The target is quinol monooxygenase YgiN from Algoriphagus.

Target sequence: MKKIQFHAQFNIHPGKEDEFKDLIPQCIEQVKANETGAEQYEWYFNSTGTVCHVLETYTNSKALLAHVANMNKLLEKAFSIADFEGNIYGNLSSELQEMISKLPITNYCLYQSL

Starting antibody Fv, numbered sequentially along each chain: VH: QVQLQESGPGLVKPSETLSLTCTVSGFIGIFYEYHWVRQAPGKGLEWLGVIESDGDTGYNTPFTSRLTISVDTSKNQFSLKLSSVTAADTAVYYCARTFAGSIDHWGQGTLVTVSS VL: EIVLTQSPDFQSVTPKEKVTITCRASQSIGKNLHWYQQKPDQSPKLLIKHASELVSGIPSRFSGSGSGTDFTLTINSLEAEDAATYYCQQHNLGSLTFGQGTKLEIK

A model of the two together, with the target as the first chain:
């Protein structure tokens, strides 16, 4: 199974909510312009606008690596104004495992499905 | 769009410490690793060591007793100190950045000559 | 420690020829092998990443193949500007290893 699913959570630093929201259209524009392997890229807020979740699906590990390379500046800016953690689902390439090993990201491999 | 630039003295006396700084345009980030690589005149590329944004380091075995790499993320800089230098340490020194295992950006390189 | 051995060390080539350079790893490294070109007095330049992925802006005459321990860089109709030294590189647990280099010169 090659698809990679990702769930990002950002707990936005107090007073940075508008700055964080201003990143989102830029992120979406960059994905549209430069990525062919992003199948899902959806941004969600809680009712107070203080926590943001991102649900993402990529065709394979290479597509997610390309997404990180494409988005690196915007992601690093997001990390500077929010606390990040994530969950990643799928069988990751060794490259992708290496990249995430230093990040607060937990990997889960498929056990069984429909 | 990111640029890496080496700076430091081009001439170092034997037995002294070679000291270089790499300035990274943008910022030093968690998706990358930062390296020093050197190339003696007419020779191949030799990896010296790595530092991550949190200060964690790894050194190539021949250099573990003489090499220190450090990072200052507030200045977007990482640095190299190589102690007790000899003529064998004369080389072009590159700073470099890896993303997912490949070097995507190199500095322009700076020649350091070890001579009396 | 992983050792990368390139072949040949040196090759004199004629324009329009197909050129093949090999890199052999002392143990399996999957597809985690990358190729660089270095012209005299310049920094190295990334050509191919992850064995076969051509970097944006690199001419399509360059291609890479292989996995495990045996890797190949191919220049499919050499141009005079391709005279350079070529290096393979792998990344393992933060450390880098370079091959010894392959120098191509124009006949």
């Amino acid at each position: 199974m090659k698809k990679i699913q990702f769930h990002a959570q950002f707990n936005i630093h107090p007073g940075k909510e508008d700055e964080f929201k201003d990143l989102i259209p830029q992120c979406i524009e960059q994905v549209k312009a430069n990525e062919t392997g992003a199948e899902q890229y959806e941004w969600y807020f809680n009712s107070t606008g203080t926590v943001c979740h991102v649900l993402e699906t990529y065709t394979n590990s290479k597509a997610l690596l390309a997404h990180v390379a494409n988005m690196n500046k915007l992601l690093e800016k997001a990390f500077s104004i929010a606390d990040f953690e994530g969950n990643i689902y799928g069988n990751l390439s060794s490259e992708l495992q290496e990249m995430i090993s230093k990040l607060p990201i937990t990997n889960y491999c498929l056990y069984q499905s429909l | 769009q990111v640029q890496l630039q080496e700076s430091g003295p081009g001439l170092v006396k034997p037995s002294e410490t070679l000291s270089l700084t790499c300035t990274v345009s943008g910022f030093i980030g968690i998706f990358y690793e930062y390296h020093w690589v050197r190339q003696a005149p007419g020779k191949g590329l030799e990896w010296l060591g790595v530092i991550e944004s949190d200060g964690d380091t790894g050194y190539n075995t021949p250099f573990t007793s003489r090499l220190t790499i450090s990072v200052d993320t507030s200045k977007n800089q990482f640095s190299l100190k190589l102690s007790s230098v000899t003529a064998a340490d004369t080389a072009v020194y590159y700073c470099a950045r890896t993303f997912a295992g490949s070097i995507d950006h190199w500095g322009q390189g700076t020649l350091v000559t070890v001579s009396s | 420690e992983i050792v990368l051995t390139q072949s040949p060390d040196f090759q004199s080539v004629t324009p329009k020829e197909k050129v093949t350079i090999t890199c052999r790893a002392s143990q399996s490294i999957g597809k985690n092998l990358h190729w660089y070109q270095q012209k005299p007095d310049q920094s190295p330049k990334l050509l191919i990443k992850h064995a076969s992925e051509l970097v944006s802006g690199i001419p399509s005459r360059f291609s890479g193949s292989g996995s495990g321990t045996d890797f190949t860089l191919t220049i499919n109709s050499l141009e005079a500007e391709d005279a350079a030294t070529y290096y393979c590189q792998q990344h393992n647990l933060g450390s880098l290893t370079f091959g010894q280099g392959t120098k191509l010169e124009i006949k």

All structures and binding outcomes described here are computed predictions, not measurements.

Heavy F31H, in CDR-H1, is predicted to weaken affinity greatly relative to the starting design, which serves as the initial reference. Heavy Phe31 rests against a hydrophobic patch formed by target Val68, Leu75, Phe79 and Met99, whereas the mutant cannot be placed on the target with confidence. The more polar histidine ring probably suits this surface poorly.

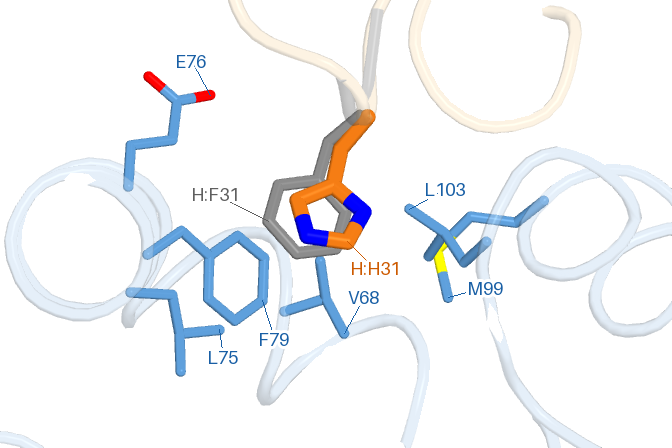
Heavy F31H laid onto the reference pose, with the old side chain in gray, the new one in orange and target residues, including Val68, Leu75, Phe79 and Met99, in blue. Here and below, any dashes link polar atoms that lie close in one sampled model; the text follows the consensus of the predictions, so the two can differ.

With heavy F31R in place, the binder is expected to bind far worse. No reliable pose emerges once arginine replaces the phenyl ring. A likely reason is that the nonpolar target side chains around heavy Phe31 offer little compensation for stripping water from a charged group.

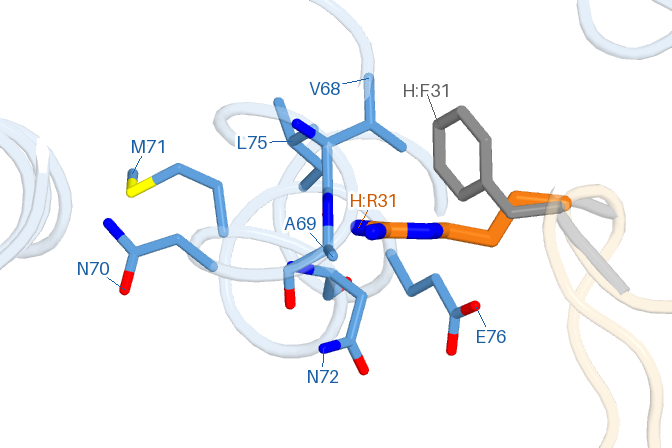
Heavy F31R laid onto the reference pose, near target Val68, Asn72, Leu75 and Glu76.

Light E53Q, in CDR-L2, renders the modelled binder much less sticky toward the target. Light Glu53 only grazes target Lys62, and the mutant has no dependable pose. Glutamine keeps the length but removes the negative charge, so electrostatics may be involved, although so marginal a contact does not explain so large a loss.

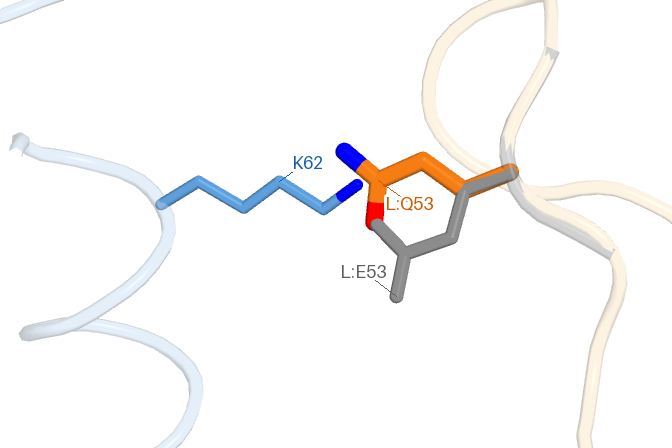
Light E53Q laid onto the reference pose, with target Lys62.

Heavy Y32G sharply lowers predicted affinity. Heavy Tyr32, in CDR-H1, lies against target Asn72 and hydrogen-bonds to it, while the placement of the mutant is uncertain. Glycine has no side chain to take over this role and may also make the loop more flexible.

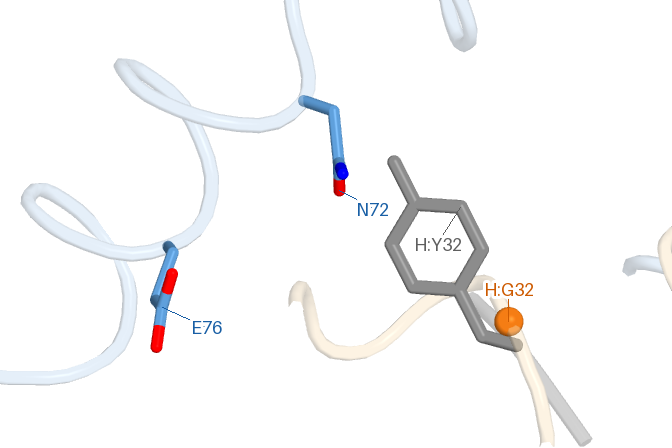
Heavy Y32G, with target Asn72 and Glu76.

With heavy I30Y, the binder is predicted to bind about as well as the reference, and the edit is not kept. Heavy Ile30, in CDR-H1, contacts target Phe79. Tyrosine retains that contact, extends to target Glu76 and Leu103, and forms a backbone hydrogen bond with target Asn72. However, heavy Tyr32 loses its own hydrogen bond to that asparagine, so the gains and the loss may cancel.

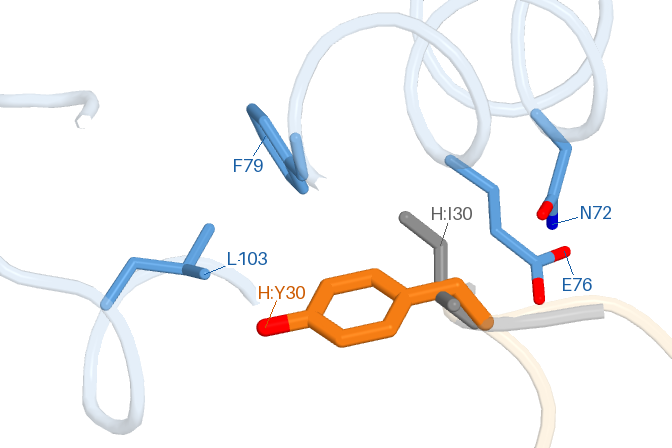
Heavy I30Y, with the reference laid onto the mutant pose beside target Asn72, Glu76, Phe79 and Leu103.

Light E53D makes the binder stickier in the prediction, and this mutant becomes the reference. Where light Glu53 brushes target Lys62, the shorter aspartate lies close to target Glu95. Neighboring negative charges would ordinarily repel, so the contacts do not account for the gain. Together with light E53Q, the result suggests that an acidic side chain is preferred here, for reasons that remain unclear.

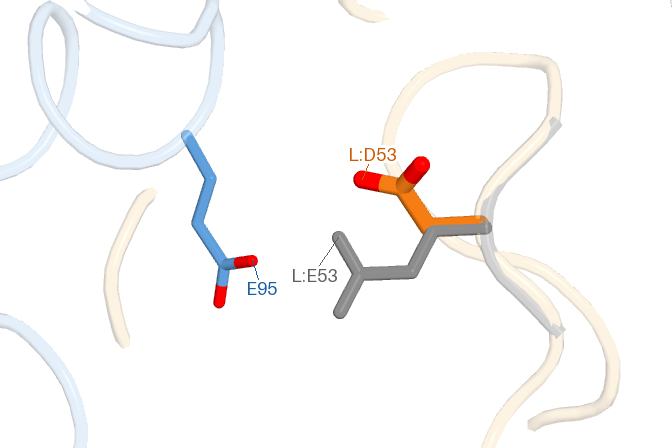
Light E53D, with the earlier binder laid onto the mutant pose beside target Glu95.

Heavy I30D, made on the light E53D background, is computed to weaken affinity severely. In this reference, heavy Ile30 leans on target Glu76 and Phe79; the mutant yields no trustworthy pose. Aspartate would remove hydrophobic surface next to the aromatic ring and bring a negative charge toward the glutamate, and either effect could contribute.

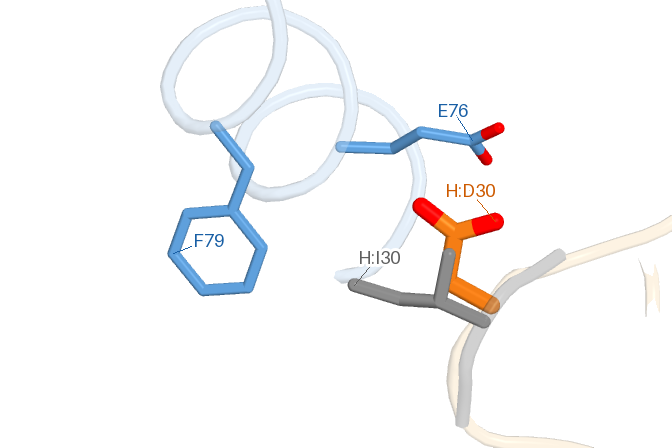
Heavy I30D laid onto the reference pose, with target Glu76 and Phe79.

With heavy G101R in CDR-H3, predicted binding is far worse. Heavy Gly101 makes only glancing contact with target Glu98. Although arginine could in principle pair with that acid, no convincing complex is obtained. The site may lack room for a long side chain, or the loop may depend on a backbone conformation that favors glycine.

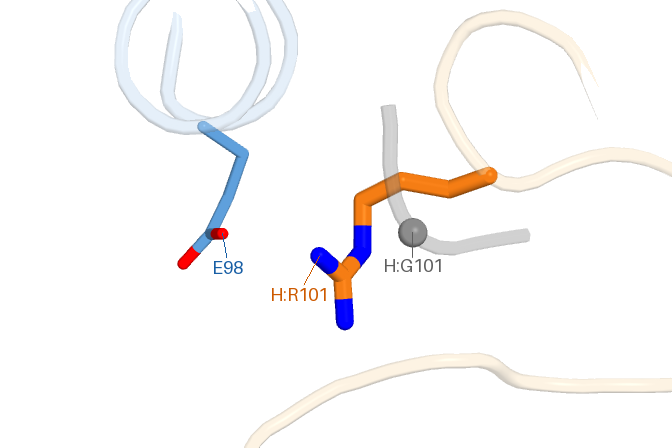
Heavy G101R, with target Glu98.

Light K31R, in CDR-L1, leaves the modelled binder about as sticky as before, and the reference is unchanged. Lysine and arginine each just reach target Ser94. Exchanging one long, positively charged side chain for another at the edge of the interface appears to matter little.

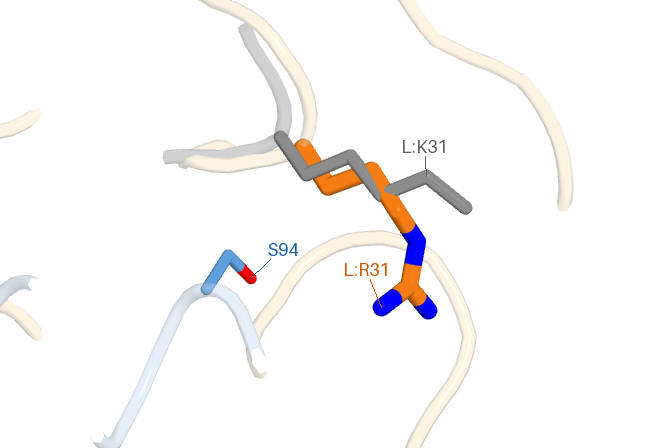
Light K31R, with target Ser94.

Heavy I30W greatly reduces predicted affinity. The isoleucine sits against target Glu76 and Phe79, but with tryptophan the position of the Fv on the target is in doubt. Because tyrosine is tolerated here in the starting background, an aromatic ring as such is unlikely to be the obstacle. The larger, fused rings of tryptophan may exceed the available space.

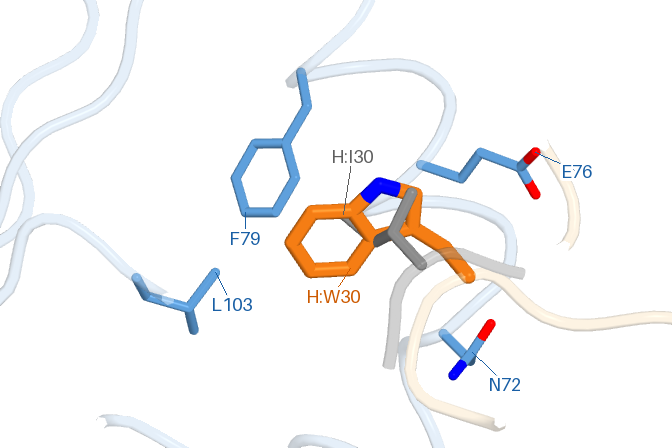
Heavy I30W, with target Asn72, Glu76, Phe79 and Leu103.

With heavy F31L in place, the binder is expected to bind better, and heavy F31L + light E53D becomes the reference. Before the edit, heavy Phe31 contacts target Val68, Asn72, Leu75, Phe79, Met99 and Leu103; leucine keeps only the last of these. Elsewhere, light His50 gains a hydrogen bond to target Ser94, and heavy Tyr32 no longer rests against target Asn72. The reduced local packing does not itself explain the improvement. One possibility is that the shape of leucine lets the Fv settle differently, to the benefit of the light chain.

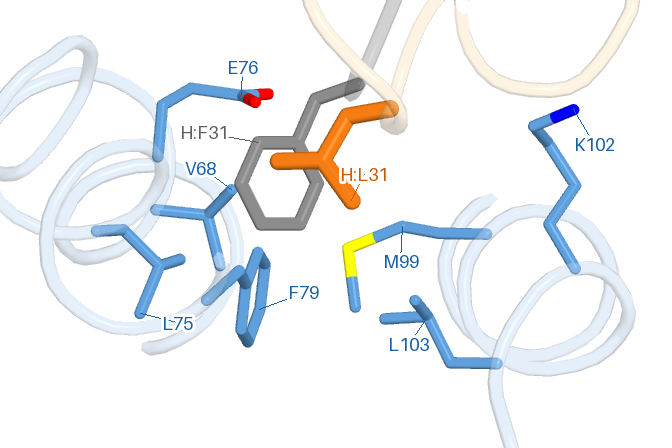
Heavy F31L, with target Val68, Leu75, Phe79, Met99 and Leu103.

Heavy I30P renders the modelled binder far less sticky. In the current reference, heavy Ile30 makes a backbone hydrogen bond with target Glu76 and touches target Phe79, while the mutant has no well-defined placement. Proline lacks an amide hydrogen and restricts the backbone, so it may disrupt that bond or distort CDR-H1.

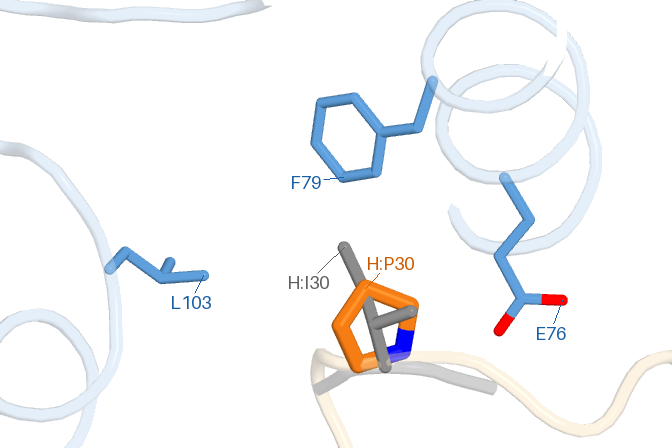
Heavy I30P, with target Glu76, Phe79 and Leu103.

Heavy L31Y causes a large drop in computed affinity. Heavy Leu31 lies against target Leu103, and no credible pose is found with tyrosine. Since phenylalanine is accommodated at this position, the added hydroxyl is a plausible cause: it lengthens the side chain and brings a polar group to a largely nonpolar patch.

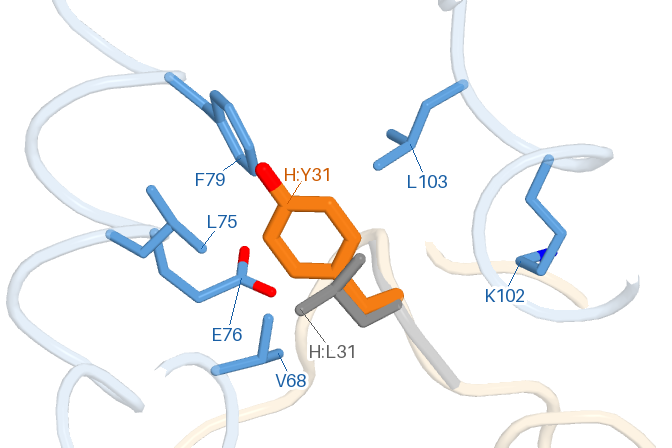
Heavy L31Y laid onto the reference pose, with target Val68, Leu75, Phe79 and Leu103.

With light K31G, the binder is predicted to bind worse. Glycine, like lysine, makes only marginal contact with target Ser94. Heavy Ile30 gains packing against target Glu76, as does heavy Tyr32 against target Asn72, so the contacts offer no clear reason for the decline. Given that arginine is tolerated, a positive charge near the acidic target residues Glu95 and Glu98 may help, or glycine may loosen CDR-L1.

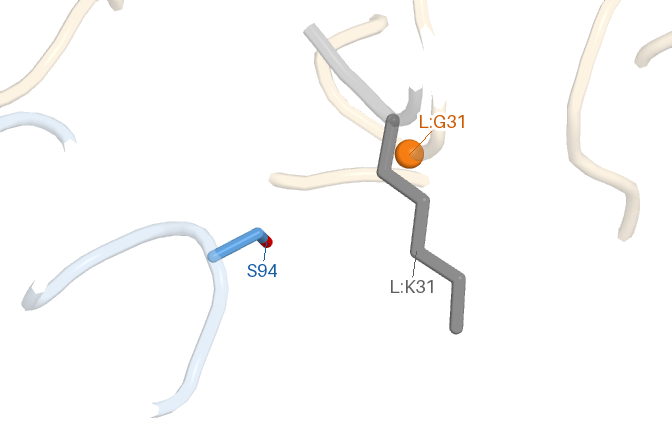
Light K31G, with target Ser94.

Heavy L31R makes the binder much less sticky in the prediction. The nonpolar contact between leucine and target Leu103 gives way to a complex that cannot be modelled reliably. Arginine thus fares as it does in the starting background, consistent with a hydrophobic patch that accepts a charged group poorly.

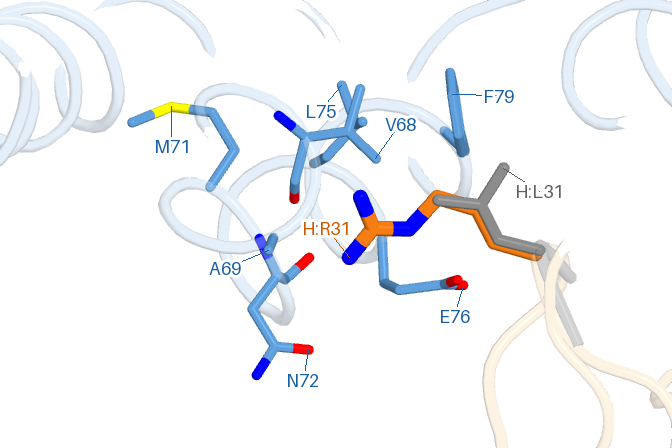
Heavy L31R laid onto the reference pose, with target Val68, Asn72, Leu75, Glu76 and Phe79.

Heavy L31V strongly weakens predicted affinity. Valine is hydrophobic like leucine, yet the mutant has no secure pose. It is shorter and branches closer to the backbone, so it may fail to reach target Leu103 or may alter the conformation of the loop. Hydrophobicity alone therefore seems insufficient at this position.

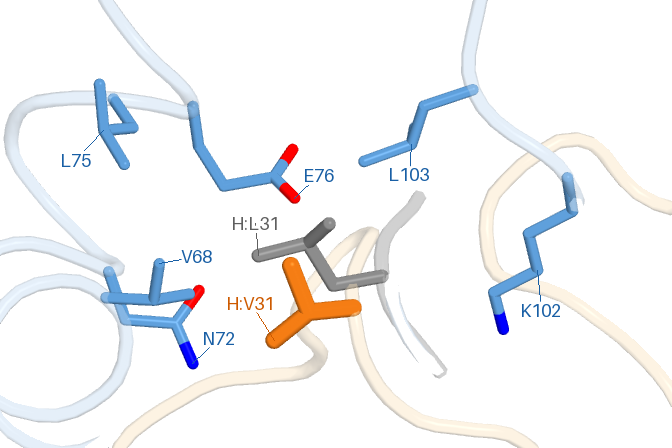
Heavy L31V, with target Val68, Asn72, Leu75 and Leu103.

The best design overall is heavy F31L + light E53D. It is predicted to bind far better than the starting Fv, and its interface is modelled with moderate confidence.

Final sequence: VH: QVQLQESGPGLVKPSETLSLTCTVSGFIGILYEYHWVRQAPGKGLEWLGVIESDGDTGYNTPFTSRLTISVDTSKNQFSLKLSSVTAADTAVYYCARTFAGSIDHWGQGTLVTVSS VL: EIVLTQSPDFQSVTPKEKVTITCRASQSIGKNLHWYQQKPDQSPKLLIKHASDLVSGIPSRFSGSGSGTDFTLTINSLEAEDAATYYCQQHNLGSLTFGQGTKLEIK

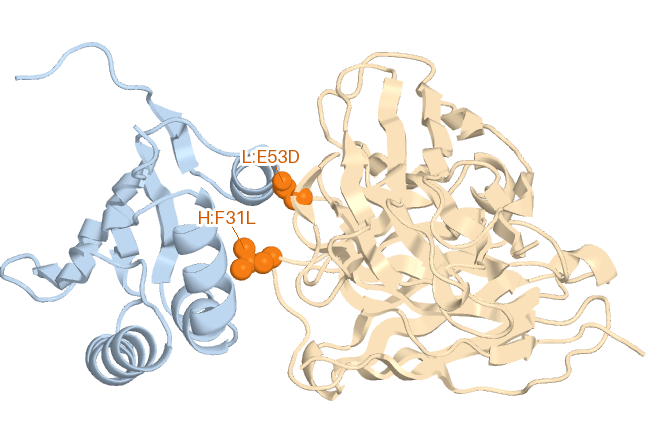
The whole final complex, with the target in pale blue, the binder in pale orange and the side chains of heavy F31L + light E53D as orange spheres.

The predictions favor a binder that meets the hydrophobic helical surface of this target with nonpolar side chains of suitable shape and surrounds them with polar partners. In the final model, heavy Phe99 covers target Leu65, Val68 and Met99, heavy Ala100 lies against target Glu95, Glu98 and Met99, and heavy Phe27 rests along target Asn72, Lys73 and Glu76. Heavy Glu33 and Glu52 form salt bridges with target Lys102, and light Lys49 forms one with target Glu95. Light His50 and His91 hydrogen-bond to target Ser94 and Glu98, respectively. None of these binder positions is varied, so their importance is inferred from the structure alone.

Among the edited positions, the predictions favor leucine at heavy 31, with phenylalanine second, and disfavor histidine, arginine, tyrosine and valine. Heavy 30 suits isoleucine or tyrosine beside target Phe79, but not aspartate, tryptophan or proline. Light 53 does best with an acid, aspartate above glutamate, and light 31 accepts either lysine or arginine. The predictions also argue against glutamine at light 53, glycine at light 31 or in place of heavy Tyr32, and arginine in place of heavy Gly101.